# Mutating an antibody Fv against an H-NS-like protein

The target is DNA-binding protein H-NS-like C-terminal domain-containing protein.

Target sequence: MRQVPPASPSAAAKAQLLEELRKLEQEEAQLKYAQTLEAFDQVVEVLTQFGSRFNAKQKSQIASLAMTGKSKGPLSSTGEVVAKYWIPHSGETWSGRGRTPRAFKAWEGTSSYKEWKANHPDKRFPLYPG

Starting Fv, numbered sequentially along each chain: VH: EVQLQESGPSLVKPSQTLSLTCSVTGDSKSLKIWSWIRKFPGNKLEYMGYITYLGNTLYHPSLKSRISITRDTSKNQHYLQLSSVTTEDTATYYCANYRGSYWGEGTLVTVSA VL: DIVLTQSPATLSVTPGDSVSLSCRASQSIKLYLHWYQQKSHESPRLLIKYALLHESGIPSRFSGSGSGTDFTLSINSVETEDFGMYFCQQKSNTPLTFGGGTKLEIK

The two are predicted to dock like this:
Amino acid sequence: MRQVPPASPSAAAKAQLLEELRKLEQEEAQLKYAQTLEAFDQVVEVLTQFGSRFNAKQKSQIASLAMTGKSKGPLSSTGEVVAKYWIPHSGETWSGRGRTPRAFKAWEGTSSYKEWKANHPDKRFPLYPG
Amino acid sequence: EVQLQESGPSLVKPSQTLSLTCSVTGDSKSLKIWSWIRKFPGNKLEYMGYITYLGNTLYHPSLKSRISITRDTSKNQHYLQLSSVTTEDTATYYCANYRGSYWGEGTLVTVSA
Amino acid sequence: DIVLTQSPATLSVTPGDSVSLSCRASQSIKLYLHWYQQKSHESPRLLIKYALLHESGIPSRFSGSGSGTDFTLSINSVETEDFGMYFCQQKSNTPLTFGGGTKLEIK
């Protein structure tokens, strides 16, 4: 194992810049989330006030737009299925019941999963936020 | 530009009903939920409740037995009624849209014998 | 009910100073925290929505930060027109509630 030399002034400056970049990225993510939250509240307000006046076709179109990135996997046509897990980049969900879906198995083999798992060693998959 | 204006009596006797009107002018097509807020002496604000375009209301629980918020969309007006008032209802009353981007000028209502 | 506690109750400053106003929620309200300014004899004016976002027309010297239970309104280089009351409001849970306010006054 190779020893890391003591930090030089330029190495300390680099570490300081990387930490500042991380802080700015976190702030940007929070701002984007706040903007999304405002947009979501606007949609909820419209649906609360006018949703009962929309016909079935209009409601279906709204639901379809909200389901962007919907998985091609089989979907239950009976009963409600509550999603427990999801794949963030594809949006595919899983109830956690039965066999692990092929998409989740495929994701386990990727570098993006390995990075996520390293940060969440006590979890099998990300919990569905919805 | 959207403008809101409260109107009604400035003096109300205890046990009577306080009645206020909020008149809305300008293009308010996107402003469909209307609120009433009051500010007590001592700068305490209380959110009293709202009414939606479809007429659904939400009231502060402490006021639910005494408050009524109604609307007349043809007049572009919204109304507050607060029954059985006491001196503790002395406040400046504001109407506003739910998002809080537009407020009336406020009207002081004093409850006094 | 969600209680919002604002501190300090009064903040005395000289124009040009930078200040921070605190609002703490009794439980998490995520980003559902909004800041209002109210000058003497005026209606409340929305400054910051969803903890972080400027309302249209609000000067950049105002900024909001925080999430969950701890929130801050910052005013960089206070101007004479900034003196007055500042209220936070939560819209996470009914009943909707306001903080008790912070009075910003000239020193």
């Amino acid at each position: 194992m190779r020893q890391v030399p003591p930090a030089s002034p330029s190495a300390a400056a680099k570490a300081q810049l990387l930490e500042e970049l991380r802080k700015l990225e976190q702030e940007e993510a929070q701002l984007k989330y706040a903007q999304t939250l405002e947009a979501f509240d606007q949609v909820v307000e419209v649906l609360t006030q006018f949703g009962s006046r929309f016909n079935a076709k209009q409601k279906s179109q709204i639901a379809s737009l909200a389901m962007t990135g919907k998985s091609k996997g089989p979907l239950s046509s009976t009963g409600e299925v509550v999603a427990k897990y999801w794949i963030p980049h594809s949006g595919e969900t899983w109830s956690g019941r039965g066999r692990t879906p092929r998409a989740f198995k495929a994701w386990e083999g990727t570098s993006s999963y390995k990075e996520w798992k390293a940060n969440h060693p006590d979890k099998r998959f990300p919990l569905y936020p919805g | 530009e959207v403008q809101l204006q409260e109107s009604g009596p400035s003096l109300v006797k205890p046990s009577q009903t306080l009645s206020l009107t909020c008149s809305v002018t300008g293009d308010s097509k996107s402003l469909k939920i209307w609120s009433w807020i009051r500010k007590f002496p001592g700068n305490k604000l209380e959110y009293m409740g709202y009414i939606t375009y479809l007429g659904n209301t939400l009231y502060h629980p402490s006021l639910k037995s005494r408050i009524s918020i109604t609307r007349d969309t043809s007049k572009n007006q919204h109304y507050l009624q607060l029954s059985s008032v006491t001196t503790e209802d002395t406040a400046t009353y504001y109407c506003a849209n739910y998002r809080g981007s537009y407020w009336g000028e406020g009207t002081l209502v004093t409850v006094s014998a | 009910d969600i209680v919002l506690t604002q501190s300090p109750a009064t903040l005395s400053v000289t124009p040009g100073d930078s200040v921070s106003l605190s609002c703490r929620a009794s439980q998490s309200i995520k980003l559902y925290l909004h800041w209002y300014q109210q000058k003497s004899h005026e209606s409340p004016r929305l400054l910051i929505k969803y903890a972080l976002l400027h309302e249209s027309g609000i000067p950049s010297r105002f900024s909001g930060s925080g999430s969950g239970t701890d929130f801050t309104l910052s005013i960089n280089s206070v101007e004479t027109e900034d003196f007055g009351m500042y209220f936070c409001q939560q819209k996470s849970n009914t009943p909707l509630t306001f903080g008790g306010g912070t009075k910003l006054e000239i020193k």

All structures and binding outcomes here come from a prediction model, not from experiments.

## Heavy-chain T52V, Y53H, Y98Q and light-chain L53P

This mutant seems to bind far less strongly than the template, which is the starting Fv, according to the prediction. In the template, heavy-chain Tyr53 rests on target Gln49 and Phe50, and light-chain Leu53 on target Ala34, Gln35 and Glu38. Proline could distort the light-chain loop, but the mutant has no reliable pose, so the cause stays open.

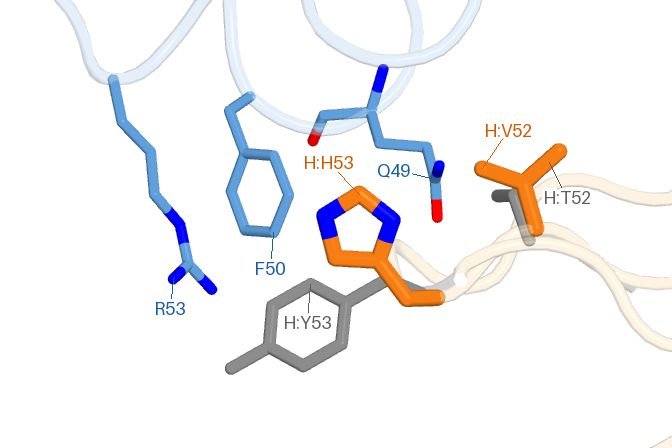
Heavy-chain Y53H and T52V overlaid on the template's pose near target Gln49, Phe50 and Arg53, with old side chains gray, new ones orange and target residues blue. In every panel, a dashed line is a polar contact in that particular model; the text counts only contacts that most of the models share.

## Light-chain Y32R, L52V and K91S

Predicted affinity after these mutations improves. Like the tyrosine before it, Arg32 lies against target Leu37, but it adds a salt bridge to target Asp41. That charge pairing is the likeliest contributor. Val52 keeps target Gln30 and Leu31 while giving up Ala34, and position 91 makes no lasting contact either way. The light-chain Gly66 backbone also gains a hydrogen bond to target Gln30. This mutant becomes the template.

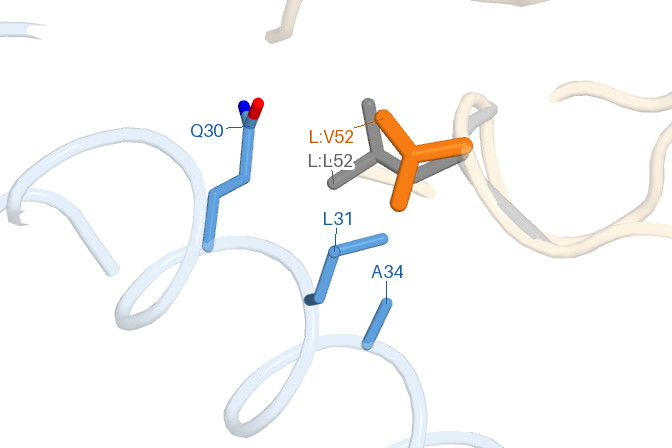
Light-chain L52V beside target Gln30, Leu31 and Ala34, with the old binder overlaid on the new pose.

## Heavy-chain L54I and light-chain L31W, R32S

Here computed affinity drops sharply relative to the template, and no dependable pose emerges. Serine cannot reproduce Arg32's salt bridge, and tryptophan may crowd the spot where light-chain Leu31 meets target Gln30, Tyr33 and Ala34. Neither effect can be separated from the heavy-chain mutation.

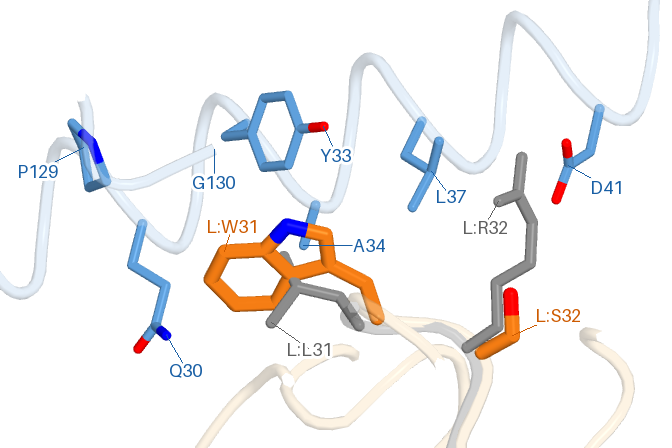
Light-chain L31W and R32S overlaid on the template's pose near target Gln30, Tyr33, Ala34, Leu37 and Asp41.

## Heavy-chain K29S, Y98K, R99H and light-chain K30T

The model reports improved binding for this set. Heavy-chain Tyr98 only grazes target Glu45, whereas Lys98 forms a salt bridge with it. His99 trades arginine's salt bridge to Glu45 for a hydrogen bond and lets go of target Gln42. Engaging the carboxylate from both positions plausibly helps.

Heavy-chain Ser29 stays off the target, and light-chain Thr30 just brushes it. Meanwhile, heavy-chain Leu31 gains contact with target Phe50, and heavy-chain Leu54 moves from target Gln49 to Phe50 and Arg53. All four mutations go into the template.

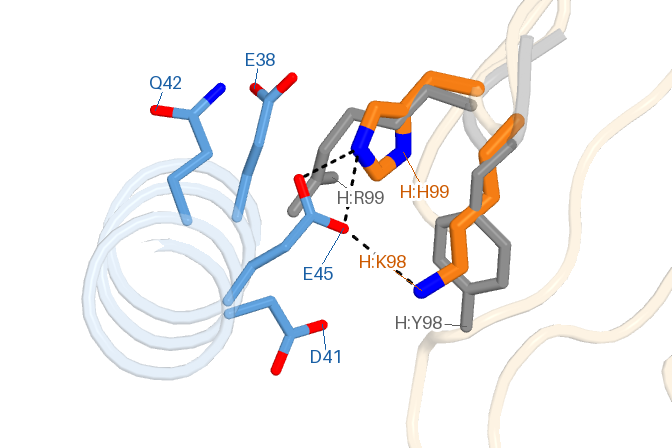
Heavy-chain R99H and Y98K with target Glu38, Asp41, Gln42 and Glu45.

## Heavy-chain I33A, L54N, L58Y and light-chain R32Y

Swapped into the template, these mutations impair predicted binding. Ala33 loses isoleucine's contacts with target Glu45 and Gln49, Asn54 leaves target Phe50 and Arg53 for Gln49, and position 58 stays out of contact. Tyr32 offers target Asp41 a hydrogen bond in place of the salt bridge. Lost packing and lost charge could both matter.

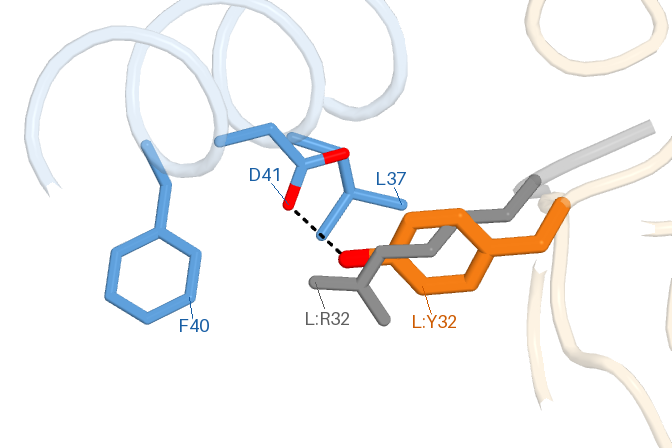
Light-chain R32Y with target Leu37, Phe40 and Asp41.

## Heavy-chain L31F, Y53I and light-chain L31Y, L53F

With these mutations, the Fv may well bind less avidly, the model suggests. Both heavy-chain replacements keep their contacts, and light-chain Phe53 even adds target Leu31. However, light-chain Tyr31 loses target Gln30, as does the light-chain Gly66 backbone. The larger rings may fit the helix less well, though the contacts give no clear explanation.

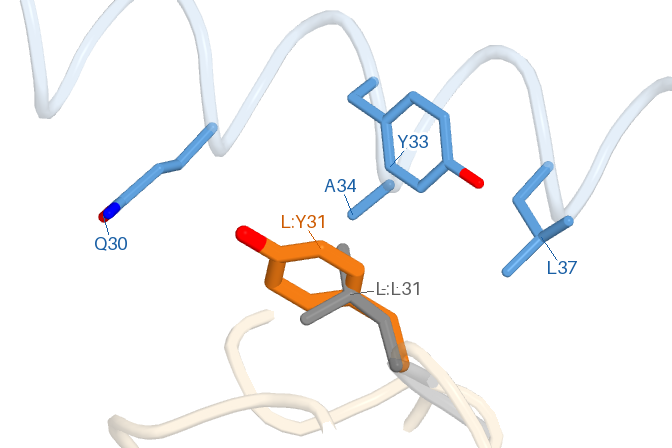
Light-chain L31Y with target Gln30, Tyr33, Ala34 and Leu37.

## Light-chain T30W, R32H and V52T

This mutant appears to bind much more weakly than the template in the prediction. Trp30 gains real packing against target Tyr33 and Leu37. But His32 reduces the Asp41 salt bridge to a hydrogen bond, and polar Thr52 only skims the target Gln30 and Leu31 that valine covers. The added aromatic surface apparently cannot compensate.

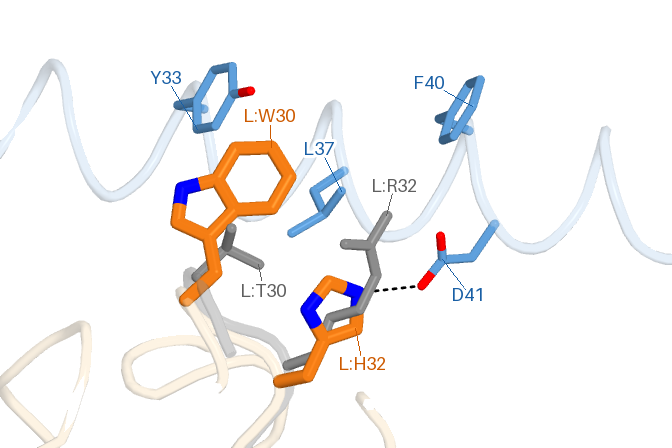
Light-chain R32H and T30W with target Tyr33, Leu37, Phe40 and Asp41.

## Heavy-chain S30T, T52I and Y53S

Modelled affinity after these mutations is essentially unchanged, so the template stays. Positions 30 and 52 keep their contacts. Ser53 gives up tyrosine's packing on target Phe50, but retains the backbone hydrogen bond to target Gln49 and adds a side-chain one. The ring therefore looks dispensable in this combination.

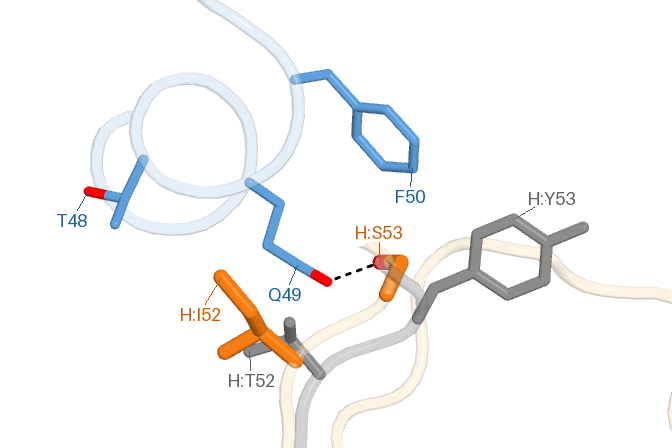
Heavy-chain Y53S and T52I with target Thr48, Gln49 and Phe50.

## Heavy-chain T52F, L54E and light-chain L31V, V52I

For this mutant, computed affinity roughly matches the template, which is retained. Heavy-chain Phe52 adds target Thr48, while Glu54 exchanges target Phe50 and Arg53 for Gln49. Light-chain Val31 loses target Gln30, and Ile52 picks up target Ala34. Gains and losses may cancel. The light-chain Gly66 hydrogen bond also disappears, suggesting it is not essential.

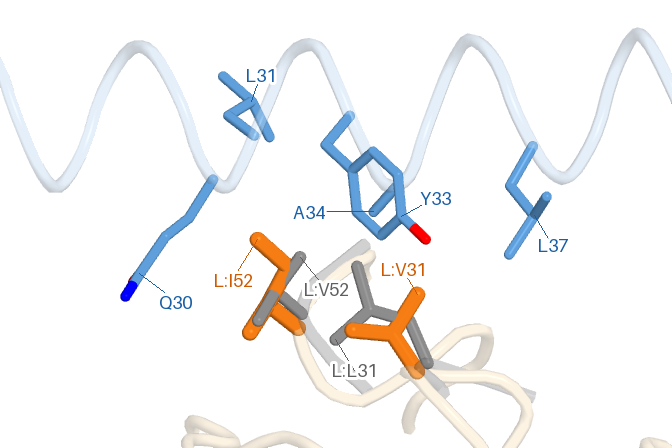
Light-chain L31V and V52I with target Gln30, Leu31, Tyr33, Ala34 and Leu37.

## Heavy-chain Y53F and light-chain L31E, Y50R, V52I

The model returns severely impaired binding here, with no trustworthy pose. In the template, light-chain Tyr50 lies across target Leu37, Glu38 and Asp41 and hydrogen-bonds to Asp41. Arginine suits those acids on paper, but may not replace the ring's fit. Glu31 also puts a charge where leucine meets target Tyr33 and Ala34. Either could be responsible.

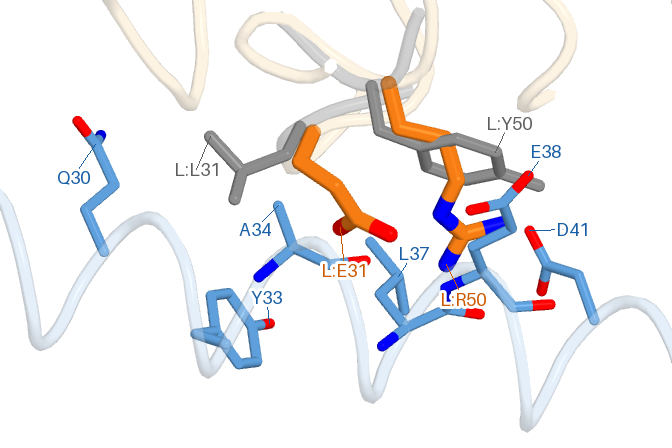
Light-chain Y50R and L31E overlaid on the template's pose near target Gln30, Tyr33, Ala34, Leu37, Glu38 and Asp41.

## Light-chain T30A, L31I, R32S and K49V

Placed in the template, these mutations greatly weaken predicted binding, and the model cannot place the Fv with confidence. The template's Arg32 and Lys49 form salt bridges with target Asp41 and Glu38, respectively. Removing both positive charges probably costs more than the modest changes at positions 30 and 31.

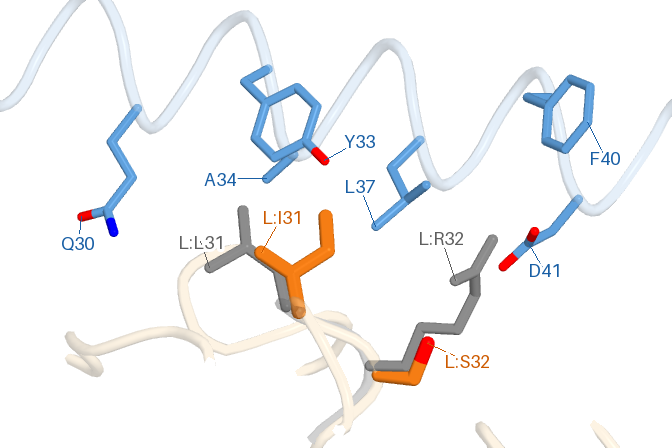
Light-chain L31I and R32S overlaid on the template's pose near target Gln30, Tyr33, Ala34, Leu37, Phe40 and Asp41.

## Heavy-chain S30I, Y53M and light-chain Y50M, L53M

With this set, the Fv is expected to bind less avidly. Light-chain Met50 still touches target Leu37 and Glu38 but, lacking tyrosine's hydroxyl, loses the hydrogen bond to Asp41. Heavy-chain Met53 leaves target Phe50, and heavy-chain Ile30 and Ile33 disengage. Light-chain Met53 adds target Glu38, apparently too little to offset this.

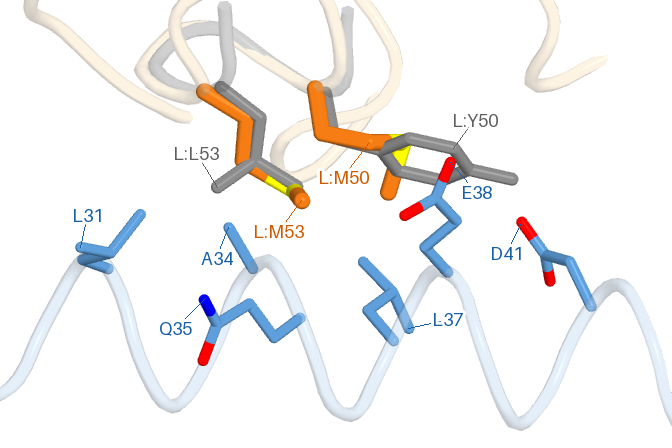
Light-chain Y50M and L53M with target Leu31, Ala34, Gln35, Leu37, Glu38 and Asp41.

## Heavy-chain H99R and light-chain T30G, R32Y

By the model's estimate, this mutant seems to bind less strongly than the template. Arg99 recovers its contact with target Gln42 and its salt bridge to Glu45, while Gly30 gives up a faint contact. Tyr32 again has a hydrogen bond to target Asp41 but no charge pairing. More charge at Glu45 does not appear to make up for less at Asp41.

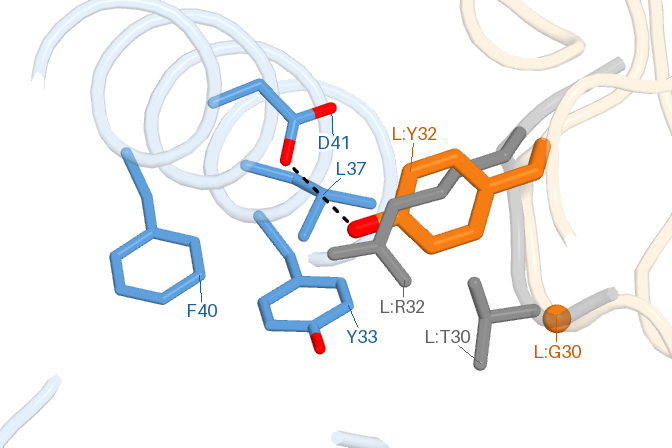
Light-chain R32Y and T30G with target Tyr33, Leu37, Phe40 and Asp41.

## Heavy-chain L31N, I33A, L54N and light-chain R32Y

Predicted affinity after these mutations is reduced, and the pose shifts. Asn31 and Asn54 lose the leucines' hold on target Phe50, Ala33 disengages, and Tyr32 only grazes target Leu37 and Asp41. Heavy-chain Lys98 also loses its salt bridge to target Glu45. The hydrophobic side chains may help hold the charged ones in register.

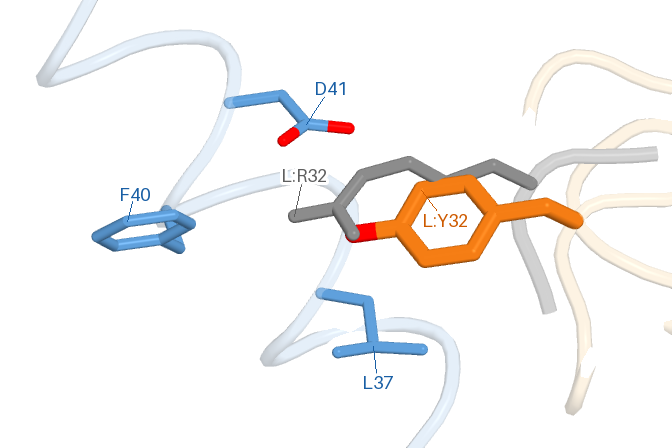
Light-chain R32Y alongside target Leu37, Phe40 and Asp41.

## What the predictions favor

The best design carries heavy-chain K29S, Y98K and R99H with light-chain K30T, Y32R, L52V and K91S. Its predicted binding is far better than the starting Fv's, although the modelled interface is only moderately confident.

Final sequence: VH: EVQLQESGPSLVKPSQTLSLTCSVTGDSSSLKIWSWIRKFPGNKLEYMGYITYLGNTLYHPSLKSRISITRDTSKNQHYLQLSSVTTEDTATYYCANKHGSYWGEGTLVTVSA VL: DIVLTQSPATLSVTPGDSVSLSCRASQSITLRLHWYQQKSHESPRLLIKYAVLHESGIPSRFSGSGSGTDFTLSINSVETEDFGMYFCQQSSNTPLTFGGGTKLEIK

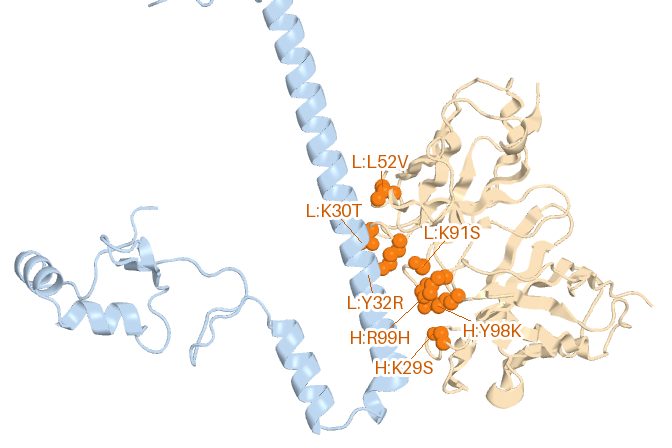
The final complex, with the target pale blue, the binder pale orange and side chains that differ from the start as orange spheres.

The predictions favor positive partners for the target's acidic helical stretch: light-chain Lys49 for Glu38, light-chain Arg32 for Asp41, and heavy-chain Lys98, supported by His99, for Glu45. Light-chain Tyr50 supplies both a ring and a hydrogen bond in the same region.

On either side, they favor aliphatic packing. Light-chain Leu31, Val52 and Leu53 cover the target's Gln30 to Gln35 patch, while heavy-chain Leu31, Ile33 and Leu54 gather around target Gln49 and Phe50. Heavy-chain positions 52 and 53 look more tolerant, with the latter bonding to target Gln49 through its backbone.

Avoid replacing light-chain Arg32 or Tyr50, putting aromatic or acidic residues at light-chain position 31, or shrinking heavy-chain Ile33. Every mutant with such a change is predicted to bind worse, though each also carries other mutations, so the individual effects remain inferences.